A tryptophan on one of the target's helices marks this binding site, which runs across that helix and onto the neighbouring strands. The target is the antitoxin HicB from an unclassified Curtobacterium, and the binder is a 63-residue minibinder. All structures and binding effects described here are computed, not measured.

Target sequence: MTTKHTVRAQRDGRSWLVWIDDELRTQARRQRDVELMARDWLANMHDRDADSFTLDVEFVLPDSVRAHLDRAVELRAEADRARRAATNETAAAARELHEAGLTLREIGPLLDVSYQRAQQLVAAAE

Starting binder: MLKKLKDAEIIEEYGKMKEDNIELEEIVFKSGMSDRSKAVILFELHIMYVFFRKEVKRVLKEE

In silico complex, binder last:
Amino acid sequence: MTTKHTVRAQRDGRSWLVWIDDELRTQARRQRDVELMARDWLANMHDRDADSFTLDVEFVLPDSVRAHLDRAVELRAEADRARRAATNETAAAARELHEAGLTLREIGPLLDVSYQRAQQLVAAAE
Amino acid sequence: MLKKLKDAEIIEEYGKMKEDNIELEEIVFKSGMSDRSKAVILFELHIMYVFFRKEVKRVLKEE
């Protein structure tokens, strides 16, 4: 129905820099003013009715901040893999003891786990 | 500077300002300035347009 414009805003210093349709056009002092400044720019710089278009506003993180967040995600995935690997090693230990003839009642105390946990570990090693 | 223009001159000066601003925007976009520095200049152009359009509307009696 009406023209759609993209608006991207990123904080830099004490201001929010405002890109409209991928070009840097203006700035706003407060995050809440970004949409108003973009609409005002479009209405005045393009001589258009302020109600004749819609805005798709996105607030973006600096590349360096995004890089930190991405690294945190990678580290969490590594931690999850390490935790699963440790559980698998404990299960392998429980299985070896069981194959050596120890009962679950003996295995639990040796691995410092409950009887039920020892049972789960021996079953999981399969 | 534009504050001292007579009402009859304001329409003509608005046209000149639009042409000058297009050229100035191109210079800013092609510059090696930081985005922050570019934004300061572009914001000043934005504010100037808002002020000038209000004056044009007043002169044309389209308050």

The starting binder works mainly through helix 2. Its Asp35, Arg36, Ala39 and Leu42 meet the target's strands, Phe43 and His46 span strand and helix, and Tyr49, Val50 and Arg53 lie near the end of the target helix. From helix 1, Glu25 pairs with target Arg25. Each variant edits the working design, meaning the best binder so far.

## Variant 1: positions 35 and 42

Aspartate 35 to glutamate with leucine 42 to phenylalanine: predicted to be a far worse binder. Beforehand, Asp35 rests against target Trp19, and Leu42 against target Leu24 and Arg25. The variant cannot be placed reliably on the target. A larger side chain may crowd the strands, but neither edit can be blamed individually. Both are dropped.

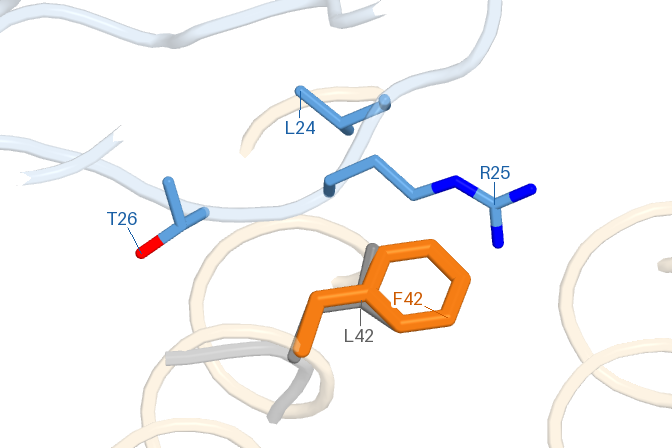
Leucine 42 to phenylalanine, with the old side chain in gray, the new one in orange, and target Leu24, Arg25 and Thr26 in blue. The close-ups each come from a single predicted structure, whose polar contacts are dashed; the text follows the consensus of the predictions, so the two can differ.

## Variant 2: position 21

When you change asparagine 21 to tryptophan, predicted affinity for the target rises. Neither side chain keeps a steady contact with the target from this helix 1 position, so the contacts do not explain the gain. Trp21 enters the working design.

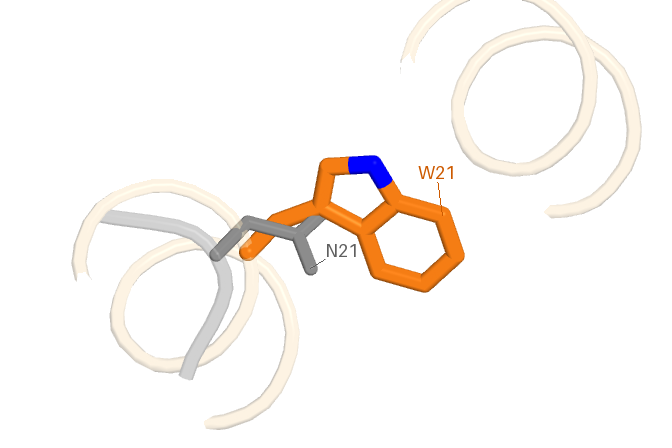
Asparagine 21 to tryptophan, with no target residue near enough to draw.

## Variant 3: position 36

Put simply, arginine 36 to tryptophan is expected to make the binder stick far less tightly. Arg36 lies against target Asp12 and forms a salt bridge with it, whereas the variant has no dependable bound arrangement. A bulky, uncharged ring is probably a poor partner for that carboxylate. Arg36 stays.

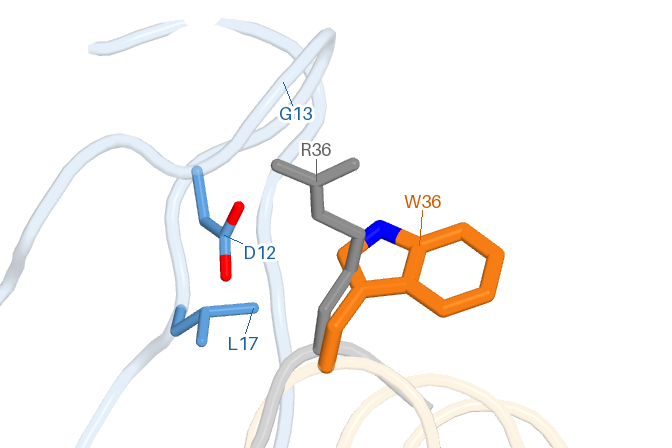
Arginine 36 to tryptophan, beside target Asp12, Gly13 and Leu17.

## Variant 4: positions 35 and 40

The variant with aspartate 35 to asparagine and valine 40 to tyrosine is about level with the working design in predicted binding. Asp35 now sits against target Leu24, and asparagine does the same. Valine and tyrosine both only graze target Gln27, so the added ring seems to find little to hold. Neither edit is kept.

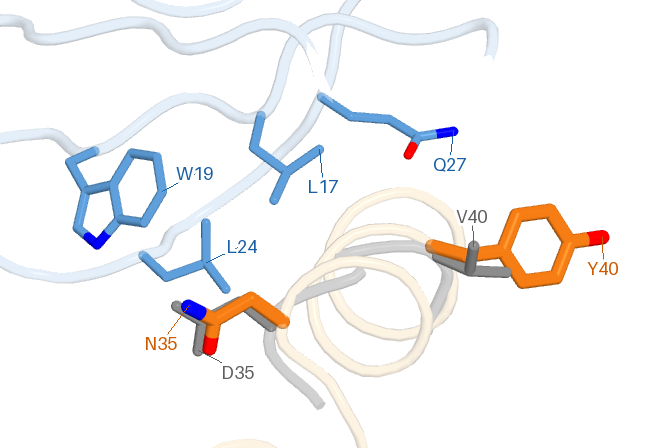
Aspartate 35 to asparagine and valine 40 to tyrosine, with target Leu17, Trp19, Leu24 and Gln27.

## Variant 5: positions 36 and 39

Under arginine 36 to serine and alanine 39 to glycine, computed affinity holds roughly steady. Serine replaces the salt bridge to target Asp12 with a hydrogen bond, which may be an adequate substitute. Glycine lacks the methyl group that Ala39 sets against target Leu17 and Leu24, and merely brushes them and target Gln27. The working design is unchanged.

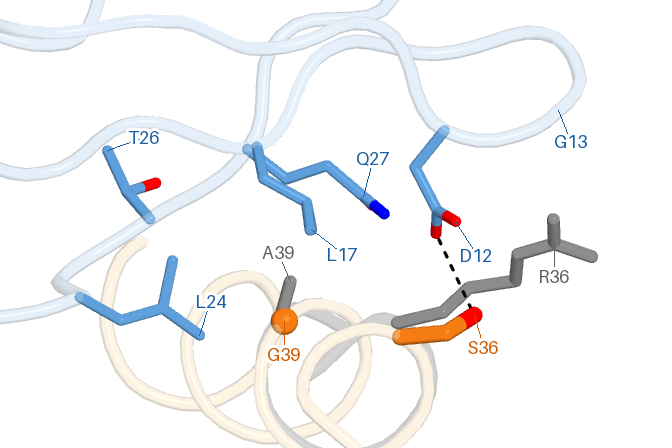
Alanine 39 to glycine and arginine 36 to serine, with target Asp12, Gly13, Leu17, Leu24, Thr26 and Gln27.

## Variant 6: positions 25 and 29

Versus the working design, glutamate 25 to histidine with phenylalanine 29 to tyrosine is predicted to bind far worse. On helix 1, His25 leans on target Trp41 and gives up the salt bridge to target Arg25. Tyr29 settles against target Glu23, where Phe29 only skims Glu23, Leu24 and Arg25. The lost charge pair is a plausible cause, though the edits are not separated here. Both are discarded.

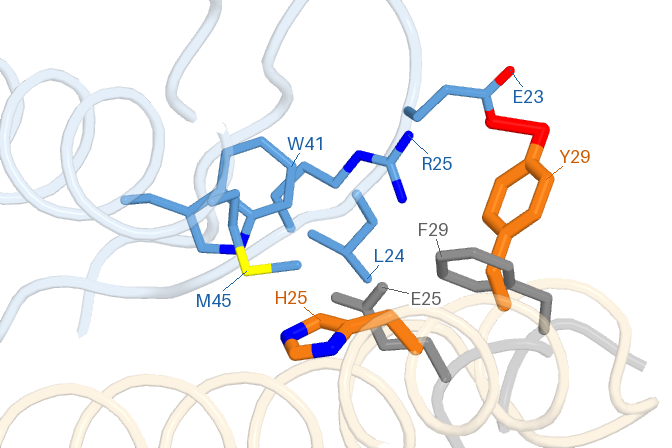
Glutamate 25 to histidine and phenylalanine 29 to tyrosine, with target Glu23, Leu24, Arg25, Trp41 and Met45.

## Variant 7: position 50

Valine 50 to serine: predicted to be a better binder. Valine simply rests on target Asn44, while serine hydrogen-bonds to both Asp40 and Asn44 of the target. A small hydroxyl likely suits this polar patch better than a branched hydrocarbon. Elsewhere, binder Trp21 now lies against target Trp41, Asn44 and Met45, which may also help, and binder Tyr49 leaves Met45. Ser50 is carried forward.

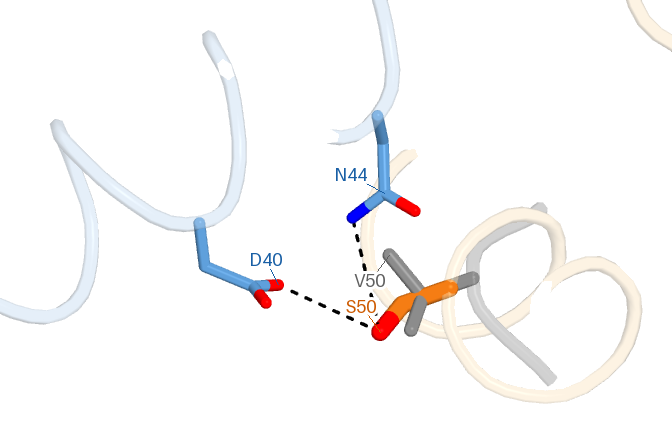
Valine 50 to serine, beside target Asp40 and Asn44.

## Variant 8: position 35

When you change aspartate 35 to asparagine on its own, modelled affinity stays about the same. These similarly shaped side chains both touch target Leu24, suggesting that the negative charge adds little here. Asp35 remains.

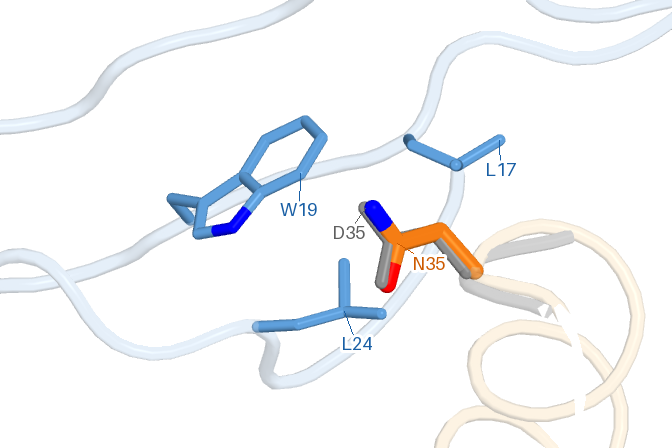
Aspartate 35 to asparagine, near target Leu17, Trp19 and Leu24.

## Variant 9: position 39

In short, alanine 39 to glycine is predicted to leave the binder sticking much as before. Packing against target Leu17 and Leu24 fades to a light touch on them and Gln27, while binder Lys18 gains a hydrogen bond to the backbone of target Asn44. The methyl group appears dispensable, but removing it brings no benefit, so Ala39 stays.

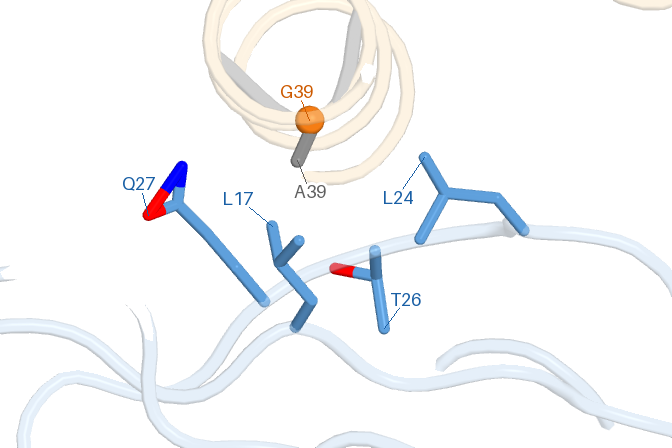
Alanine 39 to glycine, with target Leu17, Leu24, Thr26 and Gln27.

## Variant 10: position 25

The glutamate 25 to tyrosine variant is computed to be a weaker binder than the working design. Glu25 makes a salt bridge to target Arg25 and a hydrogen bond to target Trp41. Tyrosine trades both for contact with target Met45, and binder Trp21 loses its packing on the target helix. Together with variant 6, this suggests that a ring cannot stand in for the carboxylate. Glu25 is retained.

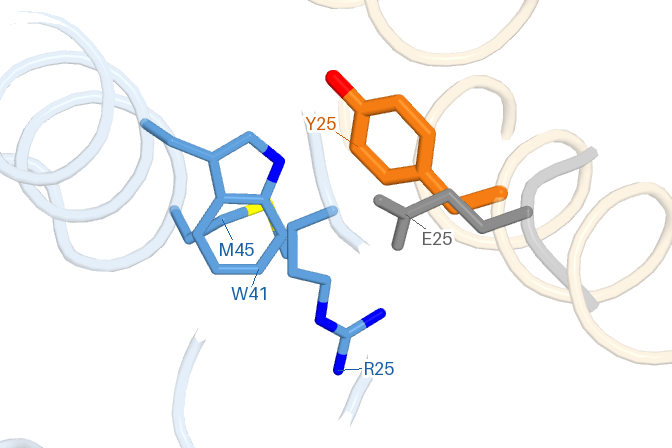
Glutamate 25 to tyrosine, among target Arg25, Trp41 and Met45.

## Variant 11: position 49

Under tyrosine 49 to phenylalanine, predicted affinity is essentially unchanged. Without its hydroxyl, the ring goes from grazing target Asn44 to resting against it, and binder Tyr14 comes into contact with target Asp47. The extra packing apparently counts for little, and the edit is not adopted.

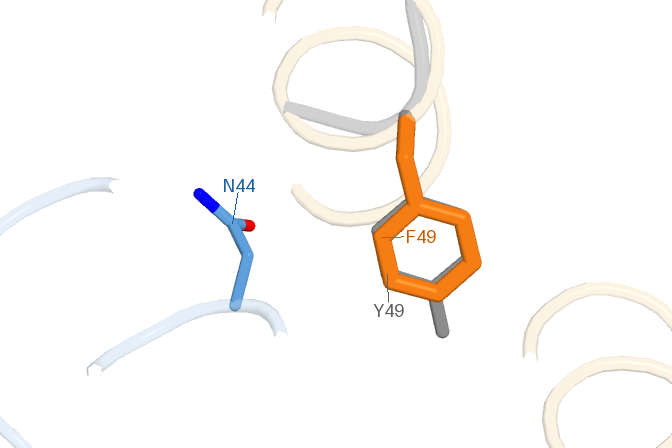
Tyrosine 49 to phenylalanine, beside target Asn44.

## Variant 12: positions 18 and 29

Compared with the working design, lysine 18 to phenylalanine with phenylalanine 29 to tyrosine is expected to bind about equally well. Position 18, on helix 1, exchanges a hydrogen bond to the backbone of target Met45 for packing against that residue. Position 29 does the reverse, giving up packing on target Glu23 and Arg25 for hydrogen bonds to Arg25 and the Leu24 backbone. Binder Ser50 loses its bond to target Asn44. These exchanges may cancel, and neither edit is kept.

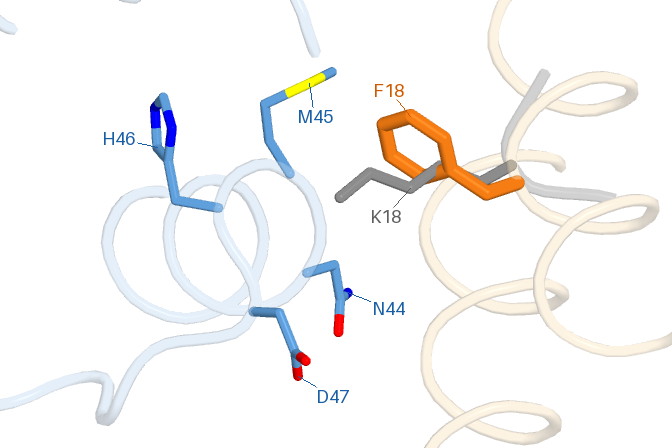
Lysine 18 to phenylalanine, with target Asn44, Met45, His46 and Asp47.

## Variant 13: position 49

Tyrosine 49 to leucine: predicted to be a roughly neutral change. Leucine sits against target Asn44, which tyrosine hardly reaches, and binder Lys18 gains a hydrogen bond to that residue's backbone. However, binder Trp21 and Ser50 lose their contacts with Asn44, and binder Phe29 its packing on target Glu23. Gains and losses seem to balance, and Tyr49 stays.

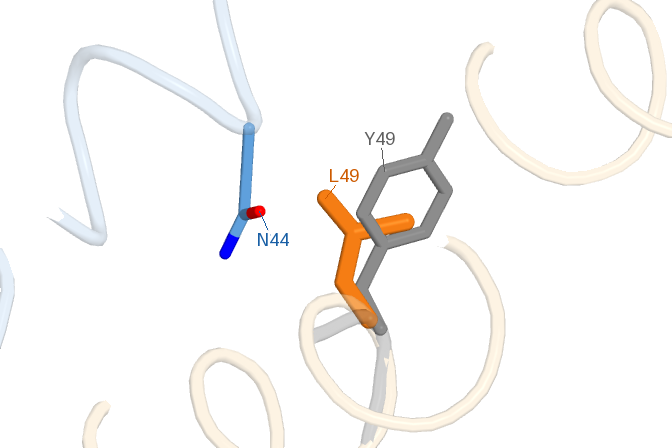
Tyrosine 49 to leucine, beside target Asn44.

## Variant 14: position 36

When you change arginine 36 to serine alone, computed affinity holds. As in variant 5, a hydrogen bond to target Asp12 replaces the salt bridge and packing. That aspartate seems content with a polar partner, charged or not. The working design keeps Arg36.

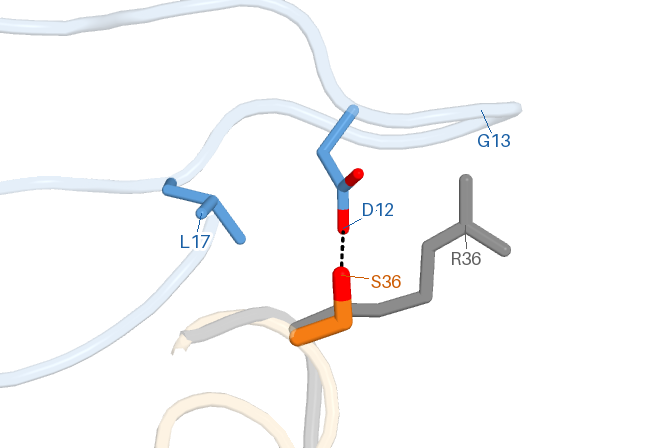
Arginine 36 to serine, near target Asp12, Gly13 and Leu17.

## Variant 15: positions 35 and 36

Put simply, aspartate 35 to serine with arginine 36 to isoleucine is predicted to make the binder stick far less tightly. Ser35 retains only a trace of the contact with target Leu24. Ile36 still lies against target Asp12 but offers neither a charge nor a hydrogen bond. Covering a carboxylate with hydrocarbon is a likely cost, consistent with the tryptophan and serine results at position 36, though Ser35 may contribute. Both edits are dropped.

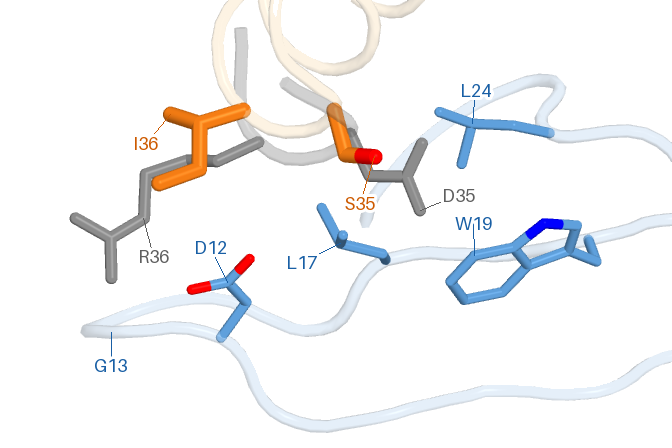
Arginine 36 to isoleucine and aspartate 35 to serine, with target Asp12, Gly13, Leu17, Trp19 and Leu24.

## Variant 16: positions 29 and 49

The variant with phenylalanine 29 to leucine and tyrosine 49 to phenylalanine is modelled as a stronger binder than the working design. Leu29 keeps the contact with target Glu23 and shifts from target Arg25 to Leu24, a natural hydrophobic partner. Phe49 again closes on target Asn44. Binder Tyr14 gains packing on target Asp47, and binder Glu25 on target Trp41. Binder Lys18 bonds to the Asn44 backbone, while Ser50 loses its bond to that residue.

Phe49 alone is neutral in variant 11, so the gain probably comes from Leu29 or from the pair together. Both edits are carried forward.

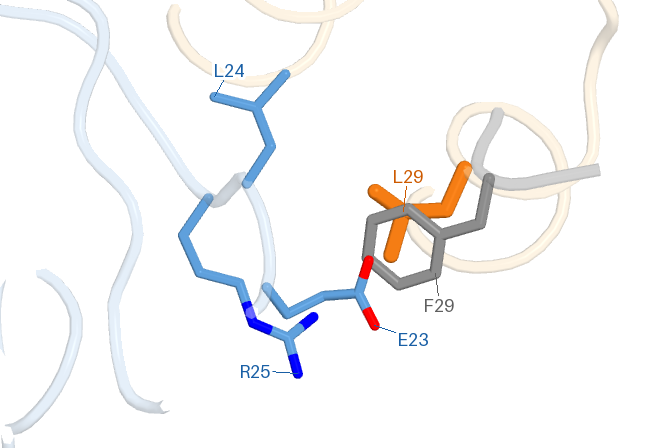
Phenylalanine 29 to leucine, with target Glu23, Leu24 and Arg25.

## What the target wants

The best design overall combines asparagine 21 to tryptophan, phenylalanine 29 to leucine, tyrosine 49 to phenylalanine and valine 50 to serine. It is predicted to bind far better than the starting binder, and its interface is modelled with confidence.

Final binder: MLKKLKDAEIIEEYGKMKEDWIELEEIVLKSGMSDRSKAVILFELHIMFSFFRKEVKRVLKEE

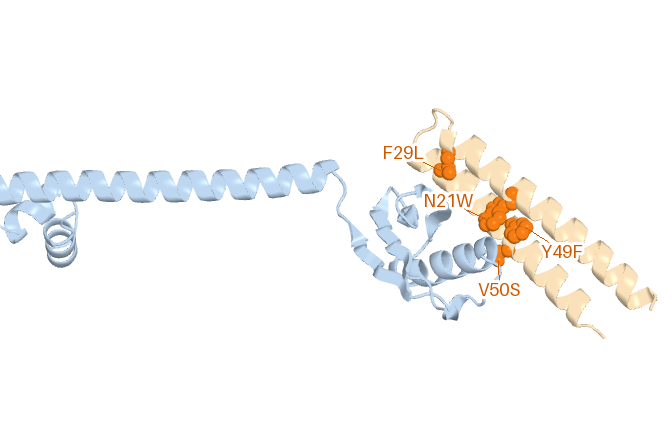
The whole final complex, with the target in pale blue, the binder in pale orange and side chains that differ from the start as orange spheres.

In the modelled interface, binder Leu42 lies on target Leu24 and Arg25, and binder Phe43 on target Gln27 and Met37. Binder His46 hydrogen-bonds to target Thr26, Asp40 and the Trp41 backbone, and binder Arg53 pairs with target Asp47. None of these positions is edited alone, so their importance is inferred from contacts.

Around this core, the predictions favor tryptophan at 21 over target Trp41, Asn44 and Met45, a small hydroxyl at 50 near target Asp40, and leucine at 29 together with phenylalanine at 49. They also favor a carboxylate at 25 for target Arg25 and a hydrogen-bond donor, arginine or serine, at 36 for target Asp12. Asparagine at 35 and glycine at 39 are tolerated. The predictions argue against rings at 25, large hydrophobic side chains at 36, and enlarging positions 35 and 42 together.